# Designing a minibinder for a metal-sulfur cluster assembly factor

The target, a metal-sulfur cluster assembly factor from a Gemmatimonadota bacterium: MLAVLDEVLDPELPISVVELGLVYGVDFRDGRATVDLTFTATACPCMDFIRQDVTDRIEREPWVRSVEINEVWDPPWTTARISEDGRRKLGRLGVGA

The starting binder, 63 residues long: SEEKREAVAILLEYIAYNTRLTARFIRRNPFESEGALLSIVRYYIRLVRTTLQRIRNILEAPN

Folding the sequences together gives this model.
């Protein structure tokens, strides 16, 4: 399930939502996918873009019958959650960490 | 260099990804006003401008 989400890109930074550290939890059971997502910003269309894109990507998997997205804000996201791979990609792309 | 070419390609693909995502979002989400639609499009335009600037910076860098 995390490999699927690694294909979903953040609408502000050119790395995946997994590499950015936005995925707090994933559960897949009996065709039901549950994703605990956080966000770097509380306003703007980013949250809705990510919700839609995560849902769309997971629904393409043949074993998935339903997707639930839970917004989680505790603990708050910080830049410490960006993965080593994510930091490396941002550096290669000229994006300051 | 090969690293520059790959970085440019990734950023171009990122623009394409967000173009498709934005268009799909607009189709699926009715807006109560043209102001709300304009806000979504402005967000996308800013993303494209920023990403194009990153591409330019990569190409102009001394490595």
């Amino acid at each position: 399930m995390l490999a699927v989400l690694d294909e979903v890109l953040d609408p502000e930074l050119p790395i995946s939502v997994v590499e950015l550290g936005l995925v707090y939890g994933v559960d897949f059971r009996d065709g039901r996918a549950t994703v605990d997502l956080t966000f770097t910003a509380t306003a703007c269309p980013c949250m809705d873009f990510i919700r839609q894109d995560v849902t769309d990507r997971i629904e393409r998997e043949p074993w998935v019958r339903s997707v639930e997205i839970n917004e989680v804000w505790d603990p708050p996201w910080t830049t410490a959650r960006i993965s080593e791979d994510g930091r490396r990609k941002l550096g290669r792309l000229g994006v300051g960490a | 260099s090969e690293e520059k070419r790959e970085a440019v390609a990734i950023l171009l693909e990122y623009i394409a990804y967000n173009t498709r995502l934005t268009a799909r979002f607009i189709r699926r989400n009715p807006f109560e006003s043209e102001g709300a639609l304009l806000s979504i499009v402005r967000y996308y335009i800013r993303l494209v401008r920023t990403t194009l600037q990153r591409i330019r910076n990569i190409l102009e860098a001394p490595n």

The target's site includes a loop from Leu9 to Pro14, a helical surface bearing Pro45, Phe49 and the acidic Asp48, Asp53 and Asp56, and a nonpolar patch at Leu93 and Val95. The binder meets it with two helices. All structures and binding outcomes here are predictions, with no experimental measurement to support them.

Each variant carries swaps in the template, meaning the best binder so far. Swaps are carried forward only when a variant becomes the template.

## The helix faces and the surface around target Phe49

What does Ile45 to Arg do, at a second-helix position with no lasting target contact?

Predicted affinity is essentially unchanged, and the template stays. The arginine does not engage the target either, which probably explains why a charge can replace a nonpolar side chain here.

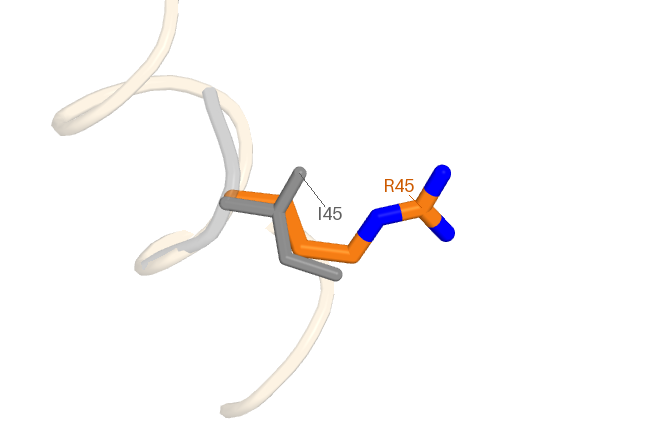
Ile45 to Arg is shown with the old side chain gray and the new one orange, while target residues, blue in other close-ups, are too distant to draw. In every panel, a dashed line is a polar contact in that particular model; only those that persist from model to model count as bonds in the text.

Leu21, on the first helix, rests against target Phe49 and Asp53. What follows from Leu21 to Trp?

The variant comes out behind in the prediction. It cannot be placed reliably on the target, so its contacts are unknown, but the large indole ring may not fit the space that leucine fills.

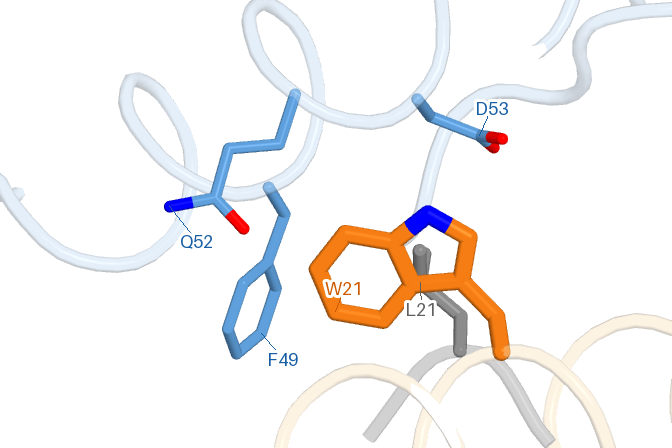
Leu21 to Trp is drawn with target Phe49, Gln52 and Asp53.

Farther along that helix, Thr22 grazes target Phe49, Phe25 lies against target Asp48, Phe49 and Gln52, and Arg28 forms a salt bridge with target Asp56. How do Thr22 to Ile, Phe25 to Ile and Arg28 to Phe fare together?

Computed binding goes down, and no dependable arrangement emerges. Losing a broad ring at 25 or a charge pair at 28 could be responsible, though the swaps cannot be judged separately.

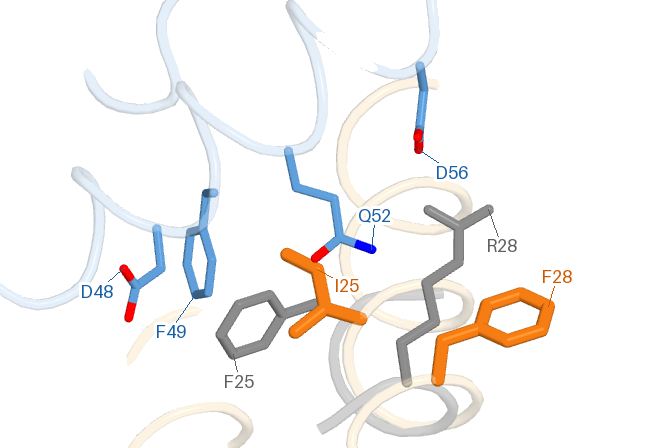
Phe25 to Ile and Arg28 to Phe appear beside target Asp48, Phe49, Gln52 and Asp56.

Tyr17, on the first helix, packs against and hydrogen-bonds to target Leu9 and Asp53, the bond to Leu9 going to its backbone. Tyr43, on the second, bonds to the backbone of target Pro11 and covers target Pro45, Cys46 and Phe49. What happens with Tyr17 to Phe and Tyr43 to Ile, plus Leu21 to Asp beside target Phe49 and Asp53?

There is a large predicted loss, and the binder's position becomes uncertain. Both tyrosine hydroxyls are gone, and a carboxylate now occupies a position that faced an aromatic ring and an acid. Any of these changes could contribute.

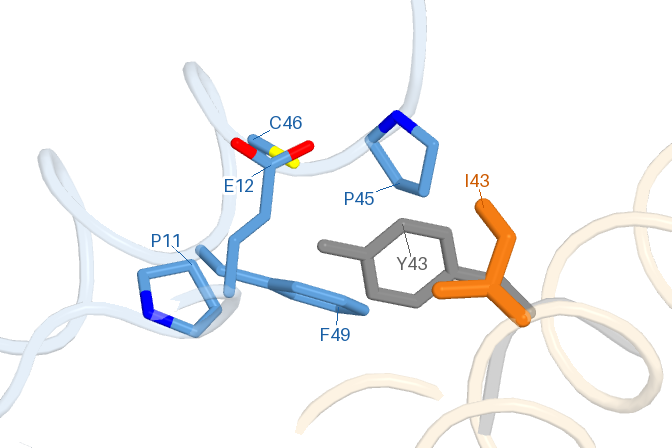
Tyr43 to Ile, with the variant laid onto the template's pose, is shown near target Pro11, Glu12, Pro45, Cys46 and Phe49.

On the first helix, Arg24 pairs with target Asp56 and Phe25 covers target Asp48, Phe49 and Gln52. On the second, Arg54 leans on target Val95. What is the effect of Arg24 to Val, Phe25 to Arg and Arg54 to Val?

The modelled interface deteriorates sharply, leaving no trustworthy contacts to inspect. An arginine at 25, despite the acids nearby, apparently cannot make up for the ring and arginines removed.

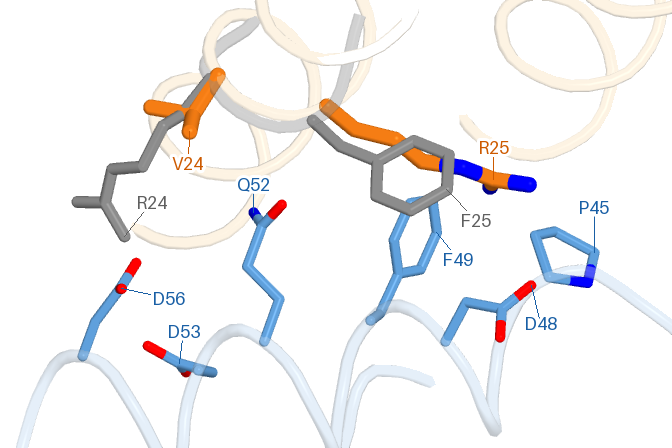
Phe25 to Arg and Arg24 to Val are seen with target Asp48, Phe49, Gln52, Asp53 and Asp56.

What does Tyr43 to Ile do alone, replacing the ring that links target Pro11 to target Pro45, Cys46 and Phe49?

Predicted affinity is lower, and the docking is unresolved. Isoleucine is shorter and has no hydroxyl, so it probably cannot span the target's loop and helix. The loss is smaller than when the swaps at 17 and 21 accompany it, suggesting that at least one of those adds a cost.

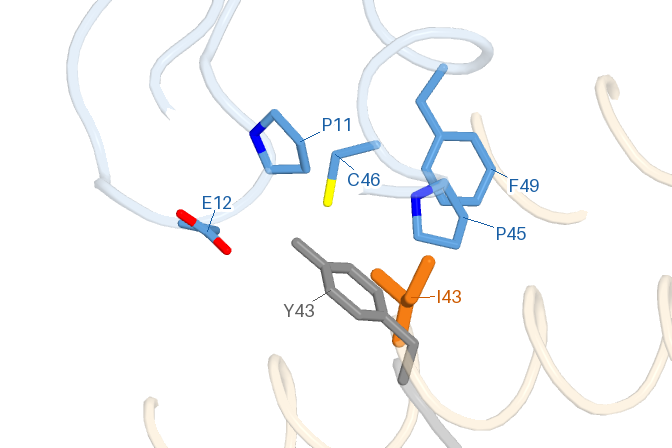
Tyr43 to Ile is drawn among target Pro11, Glu12, Pro45, Cys46 and Phe49.

How does Phe25 to Tyr fare, adding a hydroxyl to the ring that touches target Asp48, Phe49 and Gln52?

Computed binding holds about level, so the template keeps phenylalanine. Tyrosine preserves the packing and adds a hydrogen bond to target Asp48. That bond may do little more than replace bonds both groups could make with water.

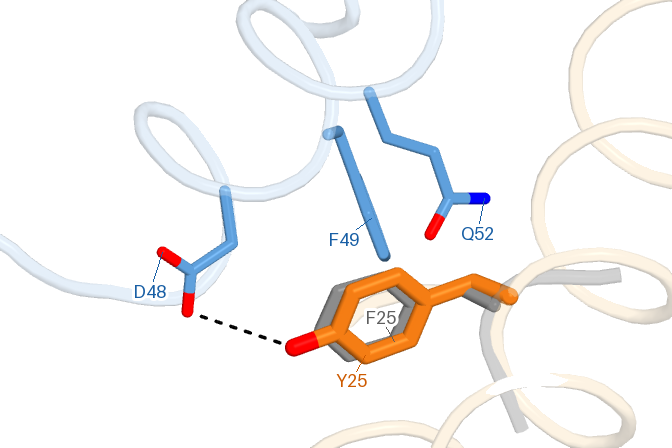
Phe25 to Tyr appears with target Asp48, Phe49 and Gln52.

Tyr14, on the first helix, nestles against the target loop and hydrogen-bonds to its backbone at Asp10, Glu12 and Leu13. Ile40, on the second, shares target Pro45 and Phe49 with the binder's Tyr43. What comes of Tyr14 to Leu, Ile40 to Met and Tyr43 to Trp?

This variant falls far behind in the prediction and has no settled placement. Leucine's side chain cannot hydrogen-bond to the loop, and tryptophan may crowd its neighbours, but no swap is isolated.

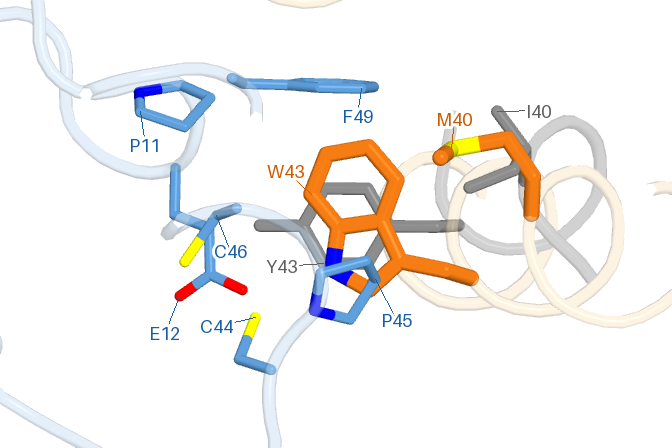
Tyr43 to Trp and Ile40 to Met are shown with target Pro11, Glu12, Cys44, Pro45, Cys46 and Phe49.

Arg28 pairs with target Asp56, while Ile40 and Tyr43 cover target Pro45 and Phe49. Where do Arg28 to Gln, Ile40 to Gln and Tyr43 to Val lead?

They bring a predicted loss, with the complex poorly defined. Valine shares isoleucine's short reach at 43, which fits the earlier result. The missing charge at 28 and the added polarity at 40 may also matter.

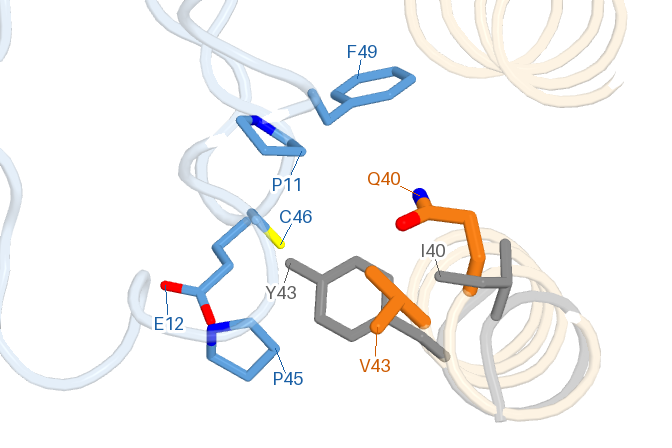
Tyr43 to Val and Ile40 to Gln are drawn near target Pro11, Glu12, Pro45, Cys46 and Phe49.

Arg42 and Ile45, on the second helix, have no steady partner on the target. What happens when Arg42 to Glu and Ile45 to Arg accompany Arg28 to Lys, at the salt bridge with target Asp56?

The modelled interface improves, and this variant becomes the template. Lys28 keeps the salt bridge, Arg24 gains one with target Asp53, and Glu42 and Arg45 remain unengaged with the target. Those two sit about a turn apart and might steady their helix by pairing with each other. The swap at 45 is neutral alone, and the source of the gain remains open.

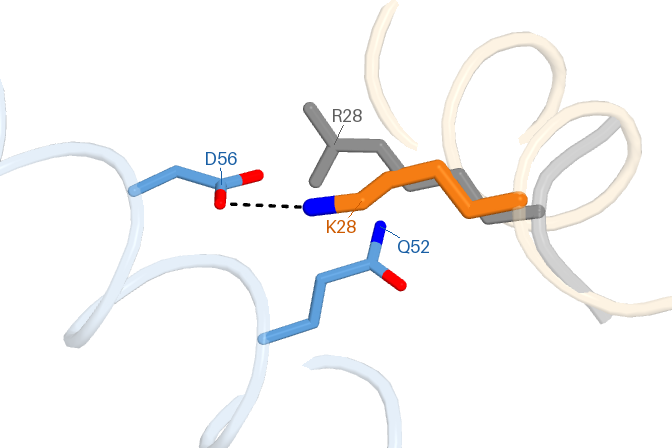
Arg28 to Lys is shown beside target Gln52 and Asp56.

## The target loop and its neighbours

Leu11, on the binder's first helix, touches target Pro14 and Leu93. What does Leu11 to Ala do?

Computed binding drops steeply, and the binder has no reliable position. A lone methyl group probably cannot reach these nonpolar partners, leaving a gap between loop and patch.

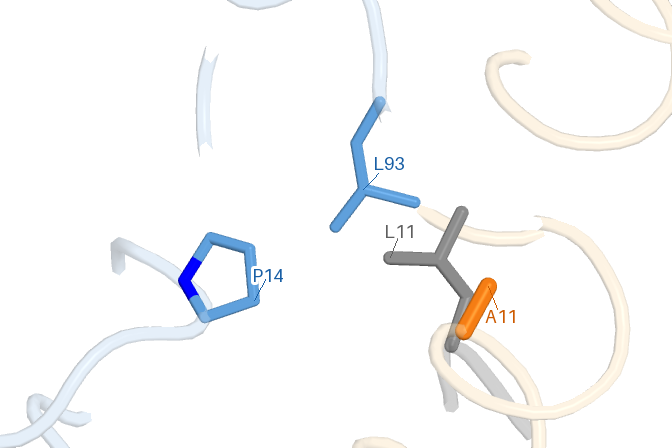
Leu11 to Ala appears with target Pro14 and Leu93.

And what does Leu11 to Phe do at that same contact with target Pro14 and Leu93?

Predicted affinity stays about the same, and the template retains leucine. The ring contacts target Leu93 and Val95, giving up Pro14, while the binder's Leu21 loses touch with target Phe49. Taken with alanine, this suggests that position 11 needs nonpolar bulk more than one exact shape.

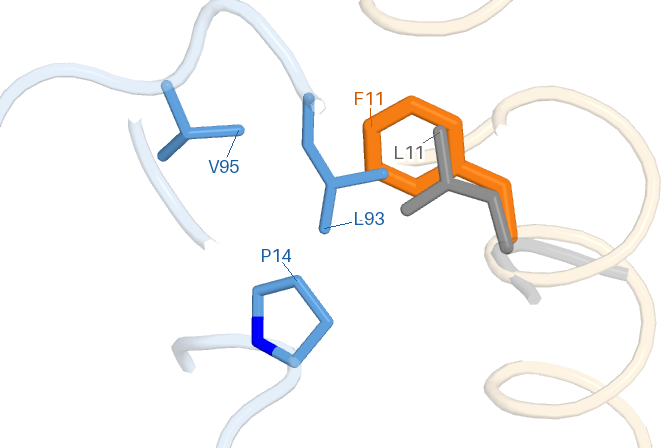
Leu11 to Phe is drawn with target Pro14, Leu93 and Val95.

Tyr14 and Tyr43 both hydrogen-bond to the target loop's backbone, and Leu21 meets target Phe49 and Asp53. How do Tyr14 to Phe, Leu21 to Phe and Tyr43 to Glu fare?

The predicted loss is large, and the new contacts cannot be established. Plausible causes include the missing hydroxyl at 14, extra bulk at 21 and a charge facing largely nonpolar surface at 43.

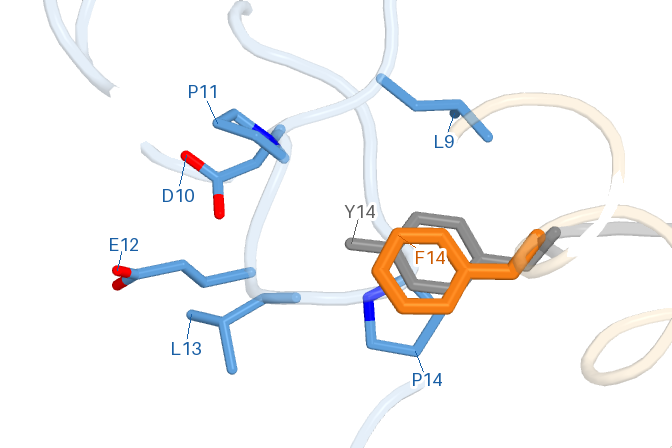
Tyr14 to Phe is shown against the target loop from Leu9 to Pro14.

Tyr17 links target Leu9 and Asp53, while Leu21 and Ile40 both touch target Phe49. What results from Tyr17 to Trp, Leu21 to Met and Ile40 to Met?

Predicted affinity is much lower, with no clear binding mode. All three replacements are largely hydrophobic, so that property alone seems insufficient. Tryptophan puts its hydrogen-bond donor in a different place, and flexible methionines may fit less snugly.

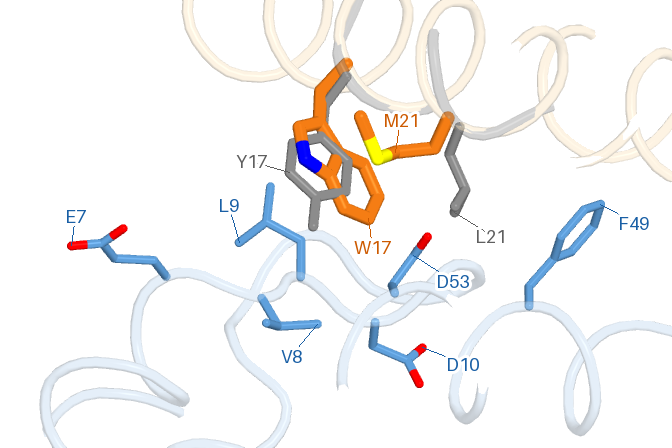
Tyr17 to Trp and Leu21 to Met appear with target Glu7, Val8, Leu9, Asp10, Phe49 and Asp53.

What about Tyr17 to Phe alone, at the residue bonded to the target's Leu9 backbone and Asp53?

The modelled interface deteriorates badly, and the placement is again doubtful. Only a hydroxyl has been removed, which strongly suggests that its hydrogen bonds help anchor the binder.

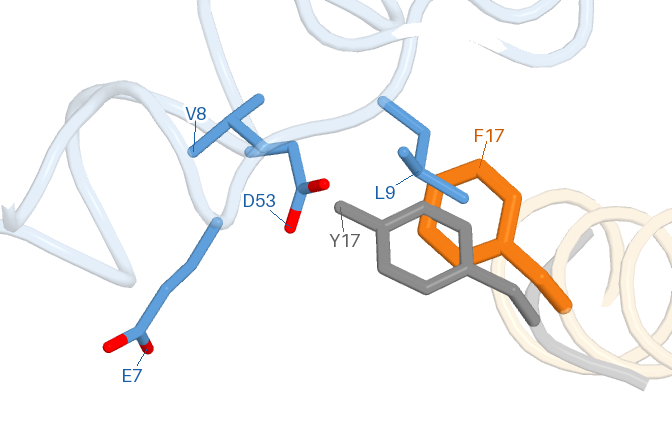
Tyr17 to Phe is drawn near target Glu7, Val8, Leu9 and Asp53.

How does Tyr17 to His fare, putting a polar ring at that link between target Leu9 and Asp53?

It comes out far behind in the prediction, without a well-defined complex. Histidine can form hydrogen bonds, but its nitrogens lie closer to the binder's backbone than tyrosine's hydroxyl does. Reach probably matters as well as polarity.

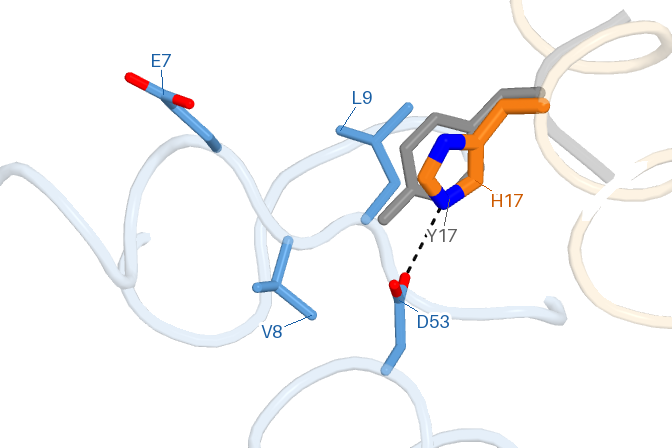
Tyr17 to His is seen with target Glu7, Val8, Leu9 and Asp53.

Next along the first helix, Asn18 only brushes target Pro11. What follows from Asn18 to Leu?

Computed binding goes up greatly, and the variant becomes the template. Leu18 sits against target Pro11, whose nonpolar ring likely suits a hydrocarbon better than an amide. Other binder residues adjust: Thr22 settles on target Phe49, Leu47 meets target Glu12, and Tyr43 moves its hydrogen bond from the target's Pro11 backbone to Glu12. The swap is isolated, although its benefit may partly come through these shifts.

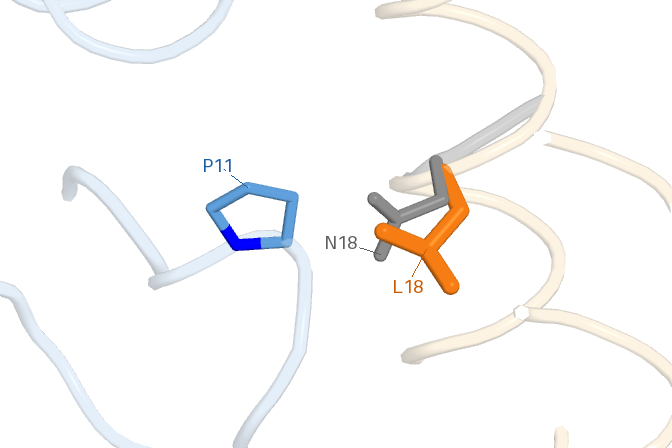
Asn18 to Leu is shown beside target Pro11.

## The Leu93 patch and the polar contacts

On the second helix, Tyr44 and Thr51 make no persistent target contact, while Ile58 rests on target Leu93. What is the effect of Tyr44 to Phe, Thr51 to Asn and Ile58 to Val?

The variant comes out ahead in the prediction, and all three swaps enter the template. Phe44 and Asn51 still lack steady target partners, and Val58 only skims target Leu93. The contacts do not explain the gain.

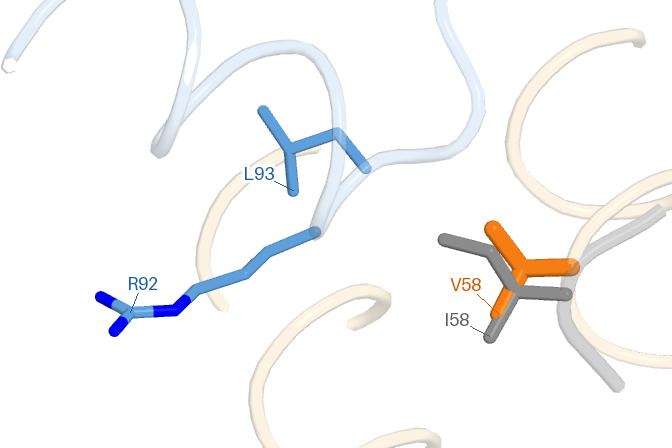
Ile58 to Val appears with target Arg92 and Leu93.

Tyr17 bonds to target Leu9 and Asp53, Phe25 covers target Asp48, Phe49 and Gln52, and Asn29, in the binder's loop, hydrogen-bonds to target Gln52. What happens with Tyr17 to Gln, Phe25 to Ser and Asn29 to Lys?

A large predicted loss leaves the template in place. Gln17 touches target Leu9 without the hydrogen bonds, Ser25 hardly reaches target Phe49 and Gln52, and Lys29 grazes target Asp48. Thr22 loses target Phe49, and Ile40 loses target Pro45. New contacts from Ala7 to target Leu93 and from Arg24 to target Asp56 apparently cannot compensate. The result fits the other swaps at 17, though all three changes may contribute.

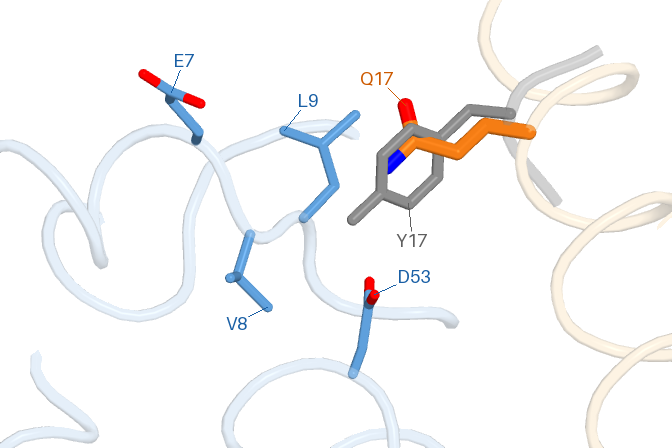
Tyr17 to Gln is drawn with target Glu7, Val8, Leu9 and Asp53.

## The whole interface

The best design overall: SEEKREAVAILLEYIAYLTRLTARFIRKNPFESEGALLSIVEYFRRLVRTNLQRIRNVLEAPN

It carries Asn18 to Leu, Arg28 to Lys, Arg42 to Glu, Tyr44 to Phe, Ile45 to Arg, Thr51 to Asn and Ile58 to Val. Its predicted affinity is much higher than the starting binder's, and its interface is modelled with confidence.

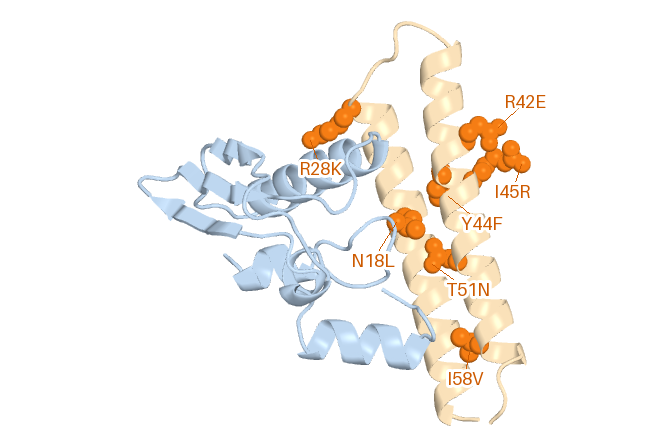
The whole complex shows the target in pale blue and the binder in pale orange, with side chains that differ from the start as orange spheres.

Along the target loop, the predictions favor tyrosines that combine packing with hydrogen bonds. The clearest case is binder Tyr17, where neither phenylalanine nor histidine substitutes. Tyr43 also has support from a single swap, while the case for Tyr14 rests on its contacts and on combined swaps. Nearby, the predictions favor leucine at 18 against target Pro11, and leucine or phenylalanine at 11 against target Leu93.

Around target Phe49, they favor binder Leu21 and a phenylalanine or tyrosine at 25. The best design also keeps Ile40 there, and positive charges at 24 and 28 facing target Asp53 and Asp56, though none of these three positions is tested alone.

The changes to avoid, by these predictions, are removing or repositioning the hydroxyl at 17, shrinking 11 to alanine, enlarging 21 to tryptophan and putting a short branched side chain at 43.